# Side-chain swaps in a nanobody against a Helicobacter beta-lactamase

The surface that this nanobody covered on a Helicobacter beta-lactamase was a row of helices and the short loops between them. It mixed hydrophobic side chains, charged groups and exposed stretches of backbone.

Target sequence: MPEGFTDWGIMYDLGYGVPQDYSKALEYYQKAAELGDARGYSSLGVLYANGYGVAKDDAKALQYFQKATDMGDAEGYNNLGLVYAKGVGVNQDYFKAITYFQKAAELGSARGYHNLGVAYKLGLGVAKDEAKALRYVQKACAMGYQKACQPRQHLNRAIRFSQVLPRGQINS

Starting nanobody (VHH, 116 residues): QVQLVESGGGLVQPGGRLRLSCAASGFFRGLDSVQWYRQSPGTERELVAAINLITGATDYGDSVKGRFTISRDNAKTTVYLEMNSLKPEDTATYYCSAALRFYSYWGRGTQVTVSS

Computed backbone of the complex, before any changes:
């Protein structure tokens, strides 16, 4: 049952089989979270971080990301990592960000691998390592993060951390 | 809802072969990736292989590279893991995982035991 509510939230969030509707996505994600699906908390955090269907609220987003990470959700870890990498509502801390990205990647987050790749490419919180950066970006692509599959993007200064979004595709 | 069912596990001798299948069903279309993980009791889950269902790009864990191949059936939503030259160290429960955007769906796993 909790998985079903998250699935409906995703359908409305993405407009799959129904017209896109962030307010309905929010309702379904709230129900999923109440029933103990950590993905509901992660998805709520993203809606508040971006102001989708609700007023933007970074503090509330952080609380939801923290709840999701407490429950072992990969998306929660990745989004906490982004919060620290960008210093949104907290002091910027690349070391902490990388620790969160590593946990996200271990839990199956393609964005976690991508963000590790960015950190190694740019020497953020770690010494630069181009070979490791390439390996992480290639892994992110295989795991379904489409932006990591764009090789010419990493040939110049275009490589960047992913954004705090539930749905992935980010225009540069 | 998306459901994943693994099959093809079993008992096999060292040097043997197995083919695992992961069948995806559900309302969602356009899964981004399928991955195989494995886990032995008392260890952390380890990524074995991944395939991007949009681009066809693949990746493998270092311990299985050259021995395992991930592929898909173009006519169906089924992903395969061909396991060759199996070793006792490959003994584990193998889990299929699928990505839709940033959401992961997990199967229940299938046991692979490599023993004489």

Residues are numbered sequentially along each chain, not by an antibody scheme. At the start, the binder's CDR2 lay against the target around Lys139 and Ala142, while CDR3 reached from target Asp7 across to Arg111.

All structures here were modelled, and each swap's effect on binding was calculated, not measured. Every trial was made from, and compared with, the best design up to that point, called the parent sequence.

## Trial 1: Ala99 to Asn

With Ala99 to Asn in CDR3, the nanobody was predicted to bind better. Alanine had only grazed target Met143, whereas asparagine hydrogen-bonded to the backbone of both target Gly108 and Met143. Its short amide probably helped by bridging two neighbouring helix ends. Other contacts rearranged too, with binder Tyr37 gaining a hydrogen bond to the backbone of target Ala105. Asn99 was carried forward.

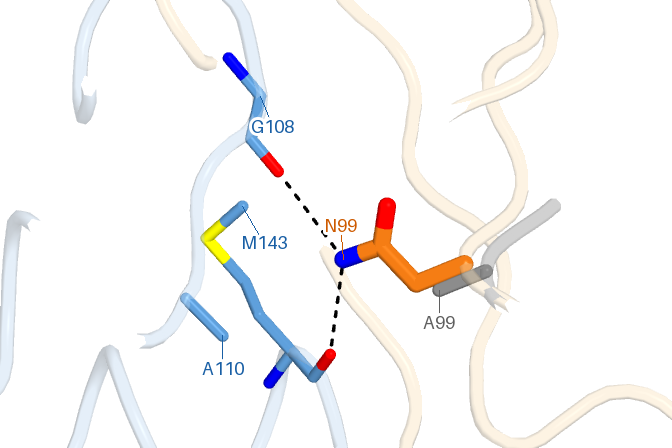
Ala99 to Asn, with the old side chain in gray, the new one in orange, and target Gly108, Ala110 and Met143 in blue. Here and below, any dashes link polar atoms that lie close in one sampled model; the description keeps to bonds found in a majority of the models.

## Trial 2: Thr55 to Ala and Ala57 to Val

The CDR2 pair Thr55 to Ala and Ala57 to Val came out behind in the prediction. Thr55 had lacked a consistent partner, but Ala55 touched target Cys149, and Val57 firmed up a faint contact with target Cys141 and Ala142. Meanwhile, binder Tyr37 and Leu47 lost contacts with target Ala105, Gly108 and Tyr113. Those framework losses may have outweighed the local gains.

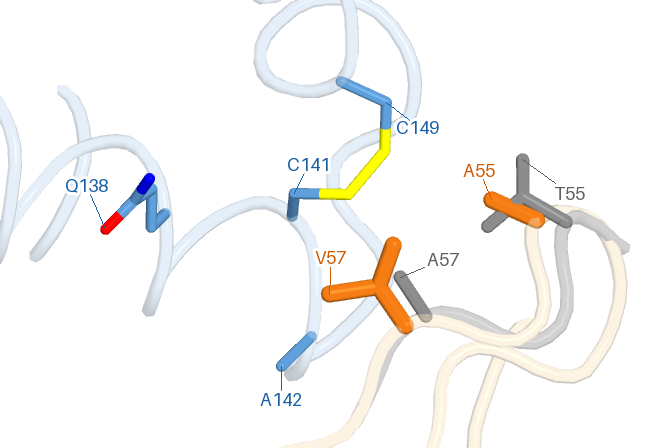
Thr55 to Ala and Ala57 to Val beside target Gln138, Cys141, Ala142 and Cys149.

## Trial 3: Arg101 to Gly

Swapping Arg101 to Gly in CDR3 made predicted binding far weaker. Arginine had rested against target Leu14 and hydrogen-bonded to the backbone of target Pro166. The variant could not be placed reliably, so its contacts were unknown. Glycine has no side chain to cover a leucine, and it may also have loosened the loop.

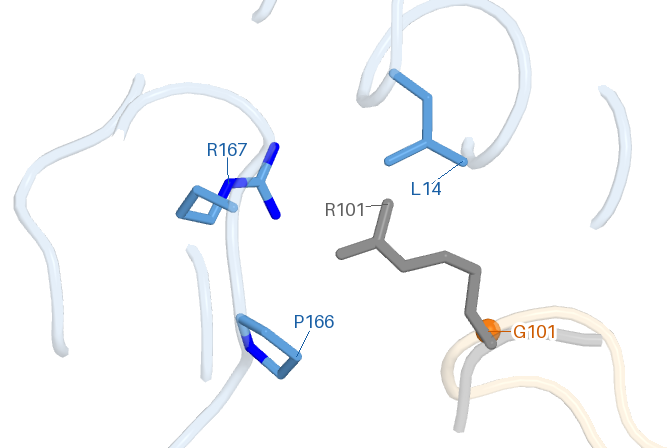
Arg101 to Gly, overlaid on the parent pose near target Leu14, Pro166 and Arg167.

## Trial 4: Phe28 to Tyr and Arg101 to Ile

Combining Phe28 to Tyr in CDR1 with Arg101 to Ile gave a design predicted to bind far worse. Phe28 had sat among target Asp7, Ile10, Met11 and Tyr16, and no trustworthy arrangement emerged for the variant. An added hydroxyl might have suited that largely hydrophobic patch poorly, or branched isoleucine might have fitted badly beside target Leu14. The trial could not separate the two.

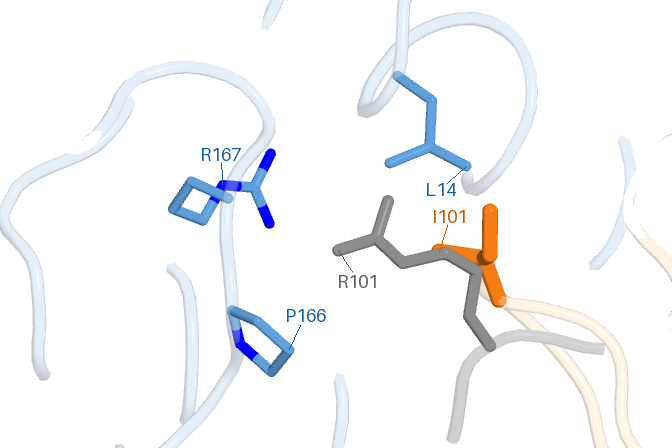
Arg101 to Ile, overlaid on the parent pose near target Leu14, Pro166 and Arg167.

## Trial 5: Asn52 to Ile

Asn52 to Ile in CDR2 came out far behind in the prediction. Asparagine had nestled against target Ala142, sharing a main-chain hydrogen bond with it, while its side chain bonded to the backbone of target Cys141. Isoleucine cannot make that second bond, which may be why the variant's position on the target was uncertain.

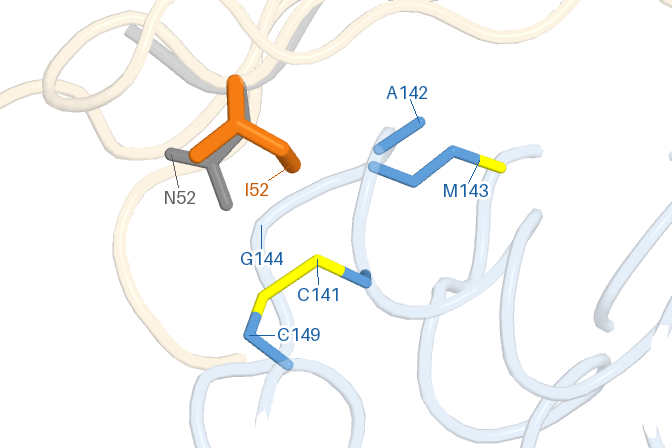
Asn52 to Ile, superimposed on the parent pose by target Cys141, Ala142 and Met143.

## Trial 6: Ser33 to Asn and Phe102 to Leu

After Ser33 to Asn in CDR1 and Phe102 to Leu in CDR3, predicted binding was much weaker. Asn33 touched target Met143 and Gly144 but lacked serine's hydrogen bond to the Met143 backbone. Leu102 kept target Pro166 while losing the ring's contacts with target Glu75, Arg111 and Leu165. Either loss could have mattered.

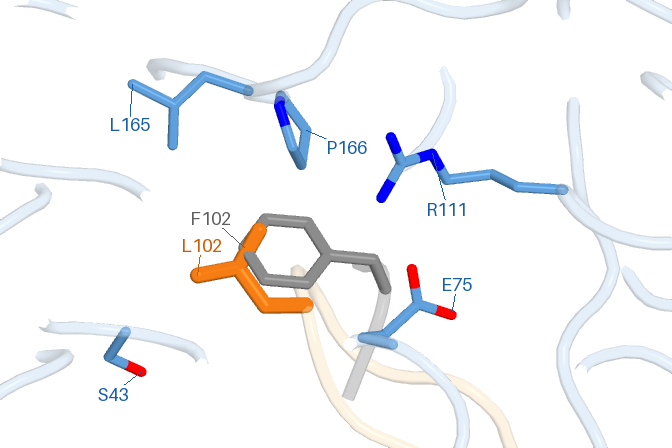
Phe102 to Leu among target Glu75, Arg111, Leu165 and Pro166.

## Trial 7: Arg101 to Leu and Phe102 to Arg

The adjacent swaps Arg101 to Leu and Phe102 to Arg came out ahead in the prediction. Leu101 kept the contact with target Leu14, now pairing two hydrophobic side chains. Arg102 still lay along target Glu75 and Arg111, and it added a salt bridge to target Asp13. Contacts with target Leu165 and Pro166 disappeared. The new charge pair was a plausible source of the gain, although neither swap was tried alone. Both joined Asn99 in the parent sequence.

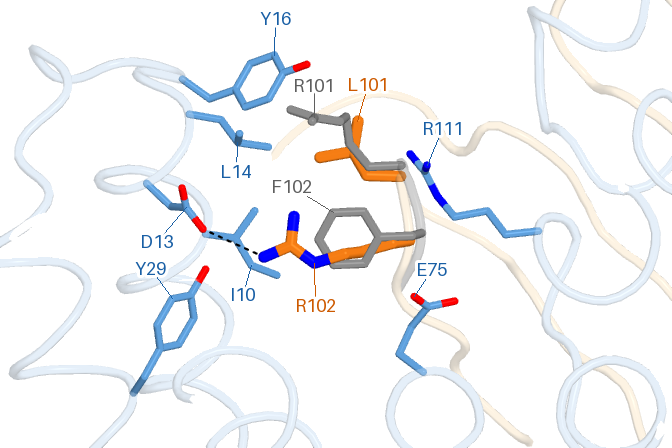
Arg101 to Leu and Phe102 to Arg with target Asp13, Leu14, Glu75 and Arg111.

## Trial 8: Thr55 to Leu

Thr55 to Leu in CDR2 weakened predicted binding. Threonine had only brushed target Gln146, whereas leucine leaned on target Cys149. These contacts did not explain the decline, but as in trial 2, reaching Cys149 brought no net benefit.

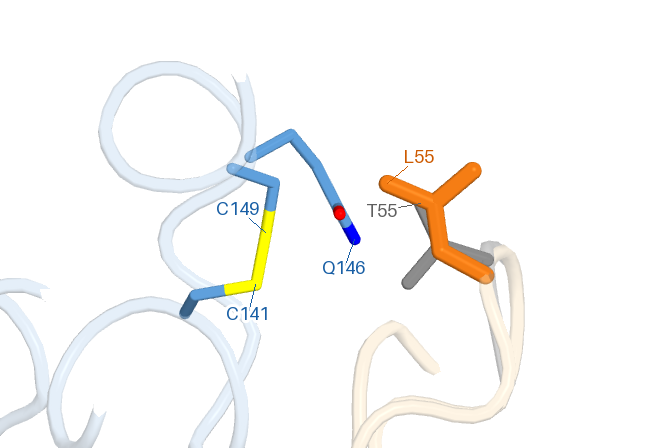
Thr55 to Leu near target Cys141, Gln146 and Cys149.

## Trial 9: Arg102 to Gln

With Arg102 to Gln, the nanobody was predicted to bind much worse. Neutral glutamine gave up the salt bridge to target Asp13 and instead hydrogen-bonded to target Asn78 and Asn115. The binder shifted, and its Phe28 lost target Asp7 and Ile10. This single swap suggested that arginine's charge and reach helped hold the wider interface in register.

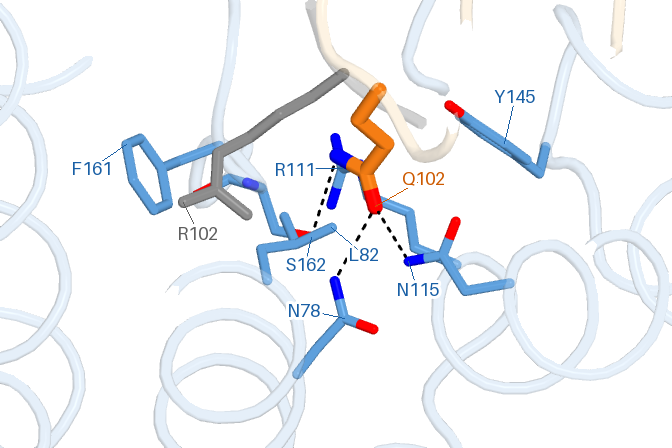
Arg102 to Gln, with the old binder laid onto the new pose near target Asn78, Leu82, Arg111 and Asn115.

## Trial 10: Ser33 to Leu

Ser33 to Leu left the design far behind in the prediction. Serine had tucked against target Met143 and hydrogen-bonded to its backbone. No dependable complex was obtained with leucine, which lacks the hydroxyl and was probably too bulky for so close an approach.

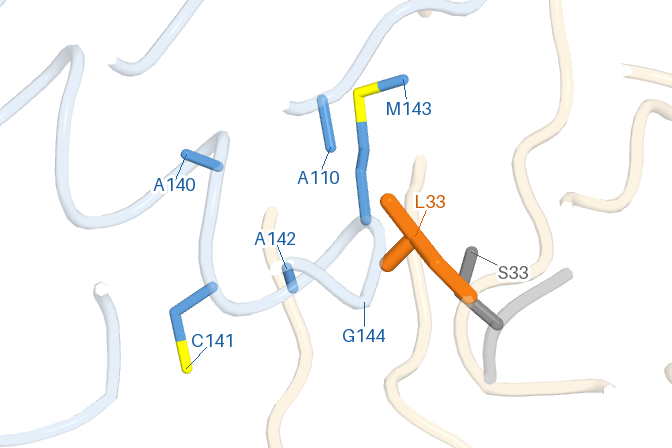
Ser33 to Leu, overlaid on the parent pose beside target Ala142, Met143 and Gly144.

## Trial 11: Ile54 to Gly and Arg102 to Phe

For Ile54 to Gly in CDR2 together with Arg102 to Phe, predicted binding was far weaker. Ile54 had only skimmed target Gln146, while Arg102 had supplied the salt bridge to target Asp13, which phenylalanine cannot form. That loss was a likely contributor, but the variant's placement was unresolved, and glycine could also have unsettled CDR2.

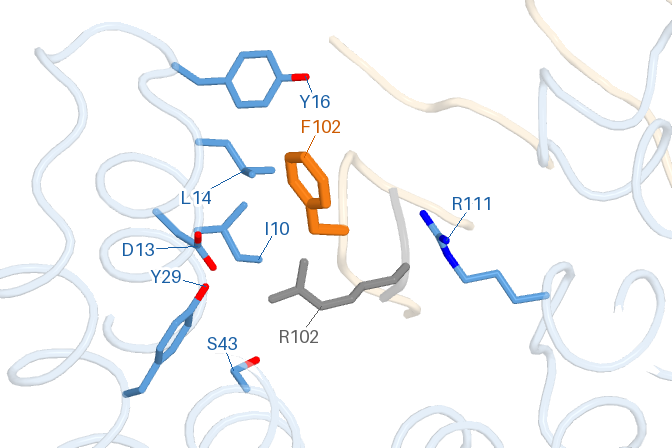
Arg102 to Phe, superimposed on the parent pose near target Asp13, Tyr29, Ser43 and Arg111.

## Trial 12: Asn52 to Val

The Asn52 to Val variant was predicted to bind far worse. In this parent sequence, asparagine hydrogen-bonded to target Gln146 as well as to the target backbone. Valine, like isoleucine earlier, yielded no convincing fit. Two hydrophobic replacements with the same result pointed to a need for the polar amide.

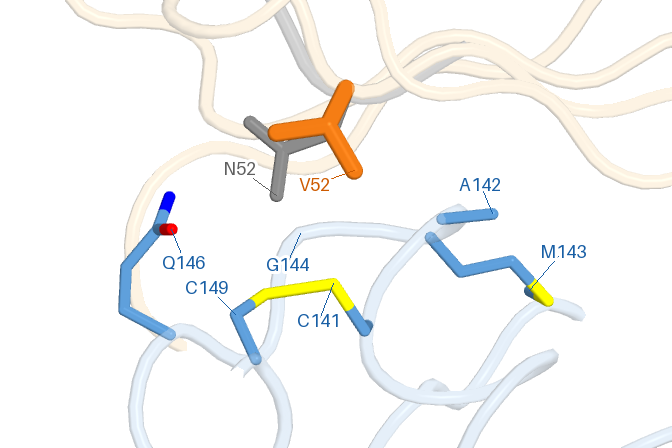
Asn52 to Val, overlaid on the parent pose by target Cys141, Ala142 and Gln146.

## Trial 13: Asp32 to Phe and Ser104 to Glu

Asp32 to Phe in CDR1, paired with Ser104 to Glu in CDR3, came out far behind in the prediction. Binder position 32 made only marginal contact before and after. Glu104 lost serine's hydrogen bond to the backbone of target Gly108 and brought a negative charge close to target Asp73 and Glu75. Repulsion was a reasonable explanation, though this swap was not isolated.

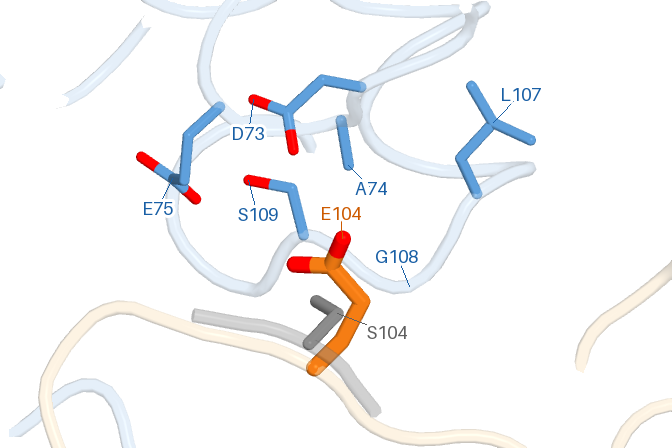
Ser104 to Glu beside target Asp73, Glu75 and Gly108.

## Trial 14: Ala57 to Leu

Ala57 to Leu in CDR2 left predicted binding about the same. Alanine had lightly touched target Cys141 and Ala142, and leucine made fuller contact with Cys141. There seemed to be room for bulk here but little reward, and the parent sequence kept alanine.

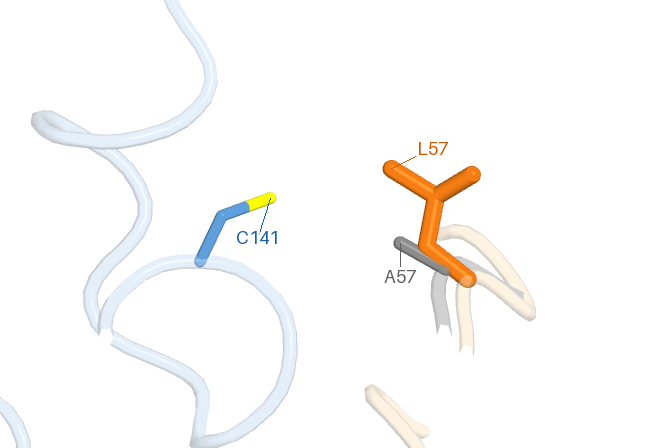
Ala57 to Leu next to target Cys141.

## Trial 15: Ile54 to Leu and Arg102 to Lys

Ile54 to Leu and Arg102 to Lys together made predicted binding much weaker. The modelled complex was too uncertain to read new contacts from. Lysine keeps the charge but is shorter and lacks arginine's flat guanidinium group, so it may have struggled to reach target Asp13 while lying along target Glu75 and Arg111. An effect at the peripheral binder position 54 could not be excluded.

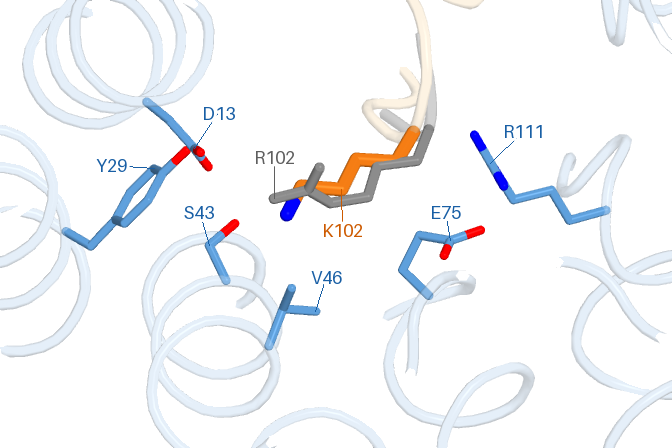
Arg102 to Lys, superimposed on the parent pose near target Asp13, Glu75 and Arg111.

## The best design and what this target wants

The best design came from trial 7 and carried Ala99 to Asn, Arg101 to Leu and Phe102 to Arg. It was predicted to bind far better than the starting nanobody, and its interface was modelled with confidence.

Final sequence: QVQLVESGGGLVQPGGRLRLSCAASGFFRGLDSVQWYRQSPGTERELVAAINLITGATDYGDSVKGRFTISRDNAKTTVYLEMNSLKPEDTATYYCSANLLRYSYWGRGTQVTVSS

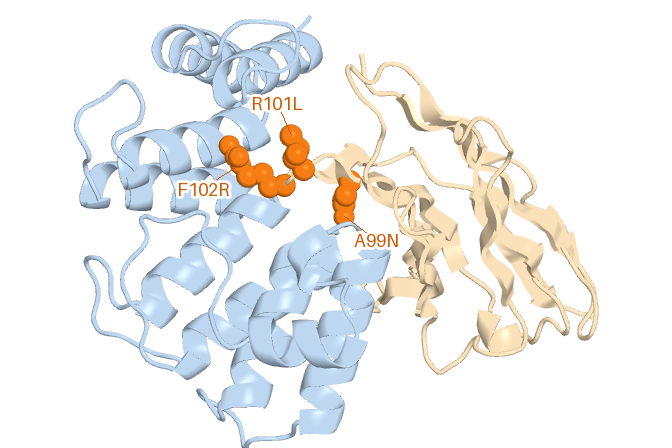
The whole final complex, with the target in pale blue, the binder in pale orange and the changed side chains as orange spheres.

The predictions favored small polar side chains facing exposed target backbone. Binder Ser33, Asn52, Asn99 and Ser104 filled that role around target Gly108 and the stretch from Cys141 to Met143. In CDR3 they favored hydrophobic Leu101 against target Leu14, together with Arg102 reaching target Asp13. Binder Phe28 covered the patch around target Ile10 and Met11. Binder Tyr37, Asp59, Tyr103 and Tyr105 added polar contacts but were never varied.

The predictions argued against hydrophobic residues at binder position 52, larger ones at 33, glycine at 101 and replacing Arg102. Less certainly, they disfavored an acid at 104, next to the target's own acids. Extra packing from binder positions 55 and 57 brought no predicted gain.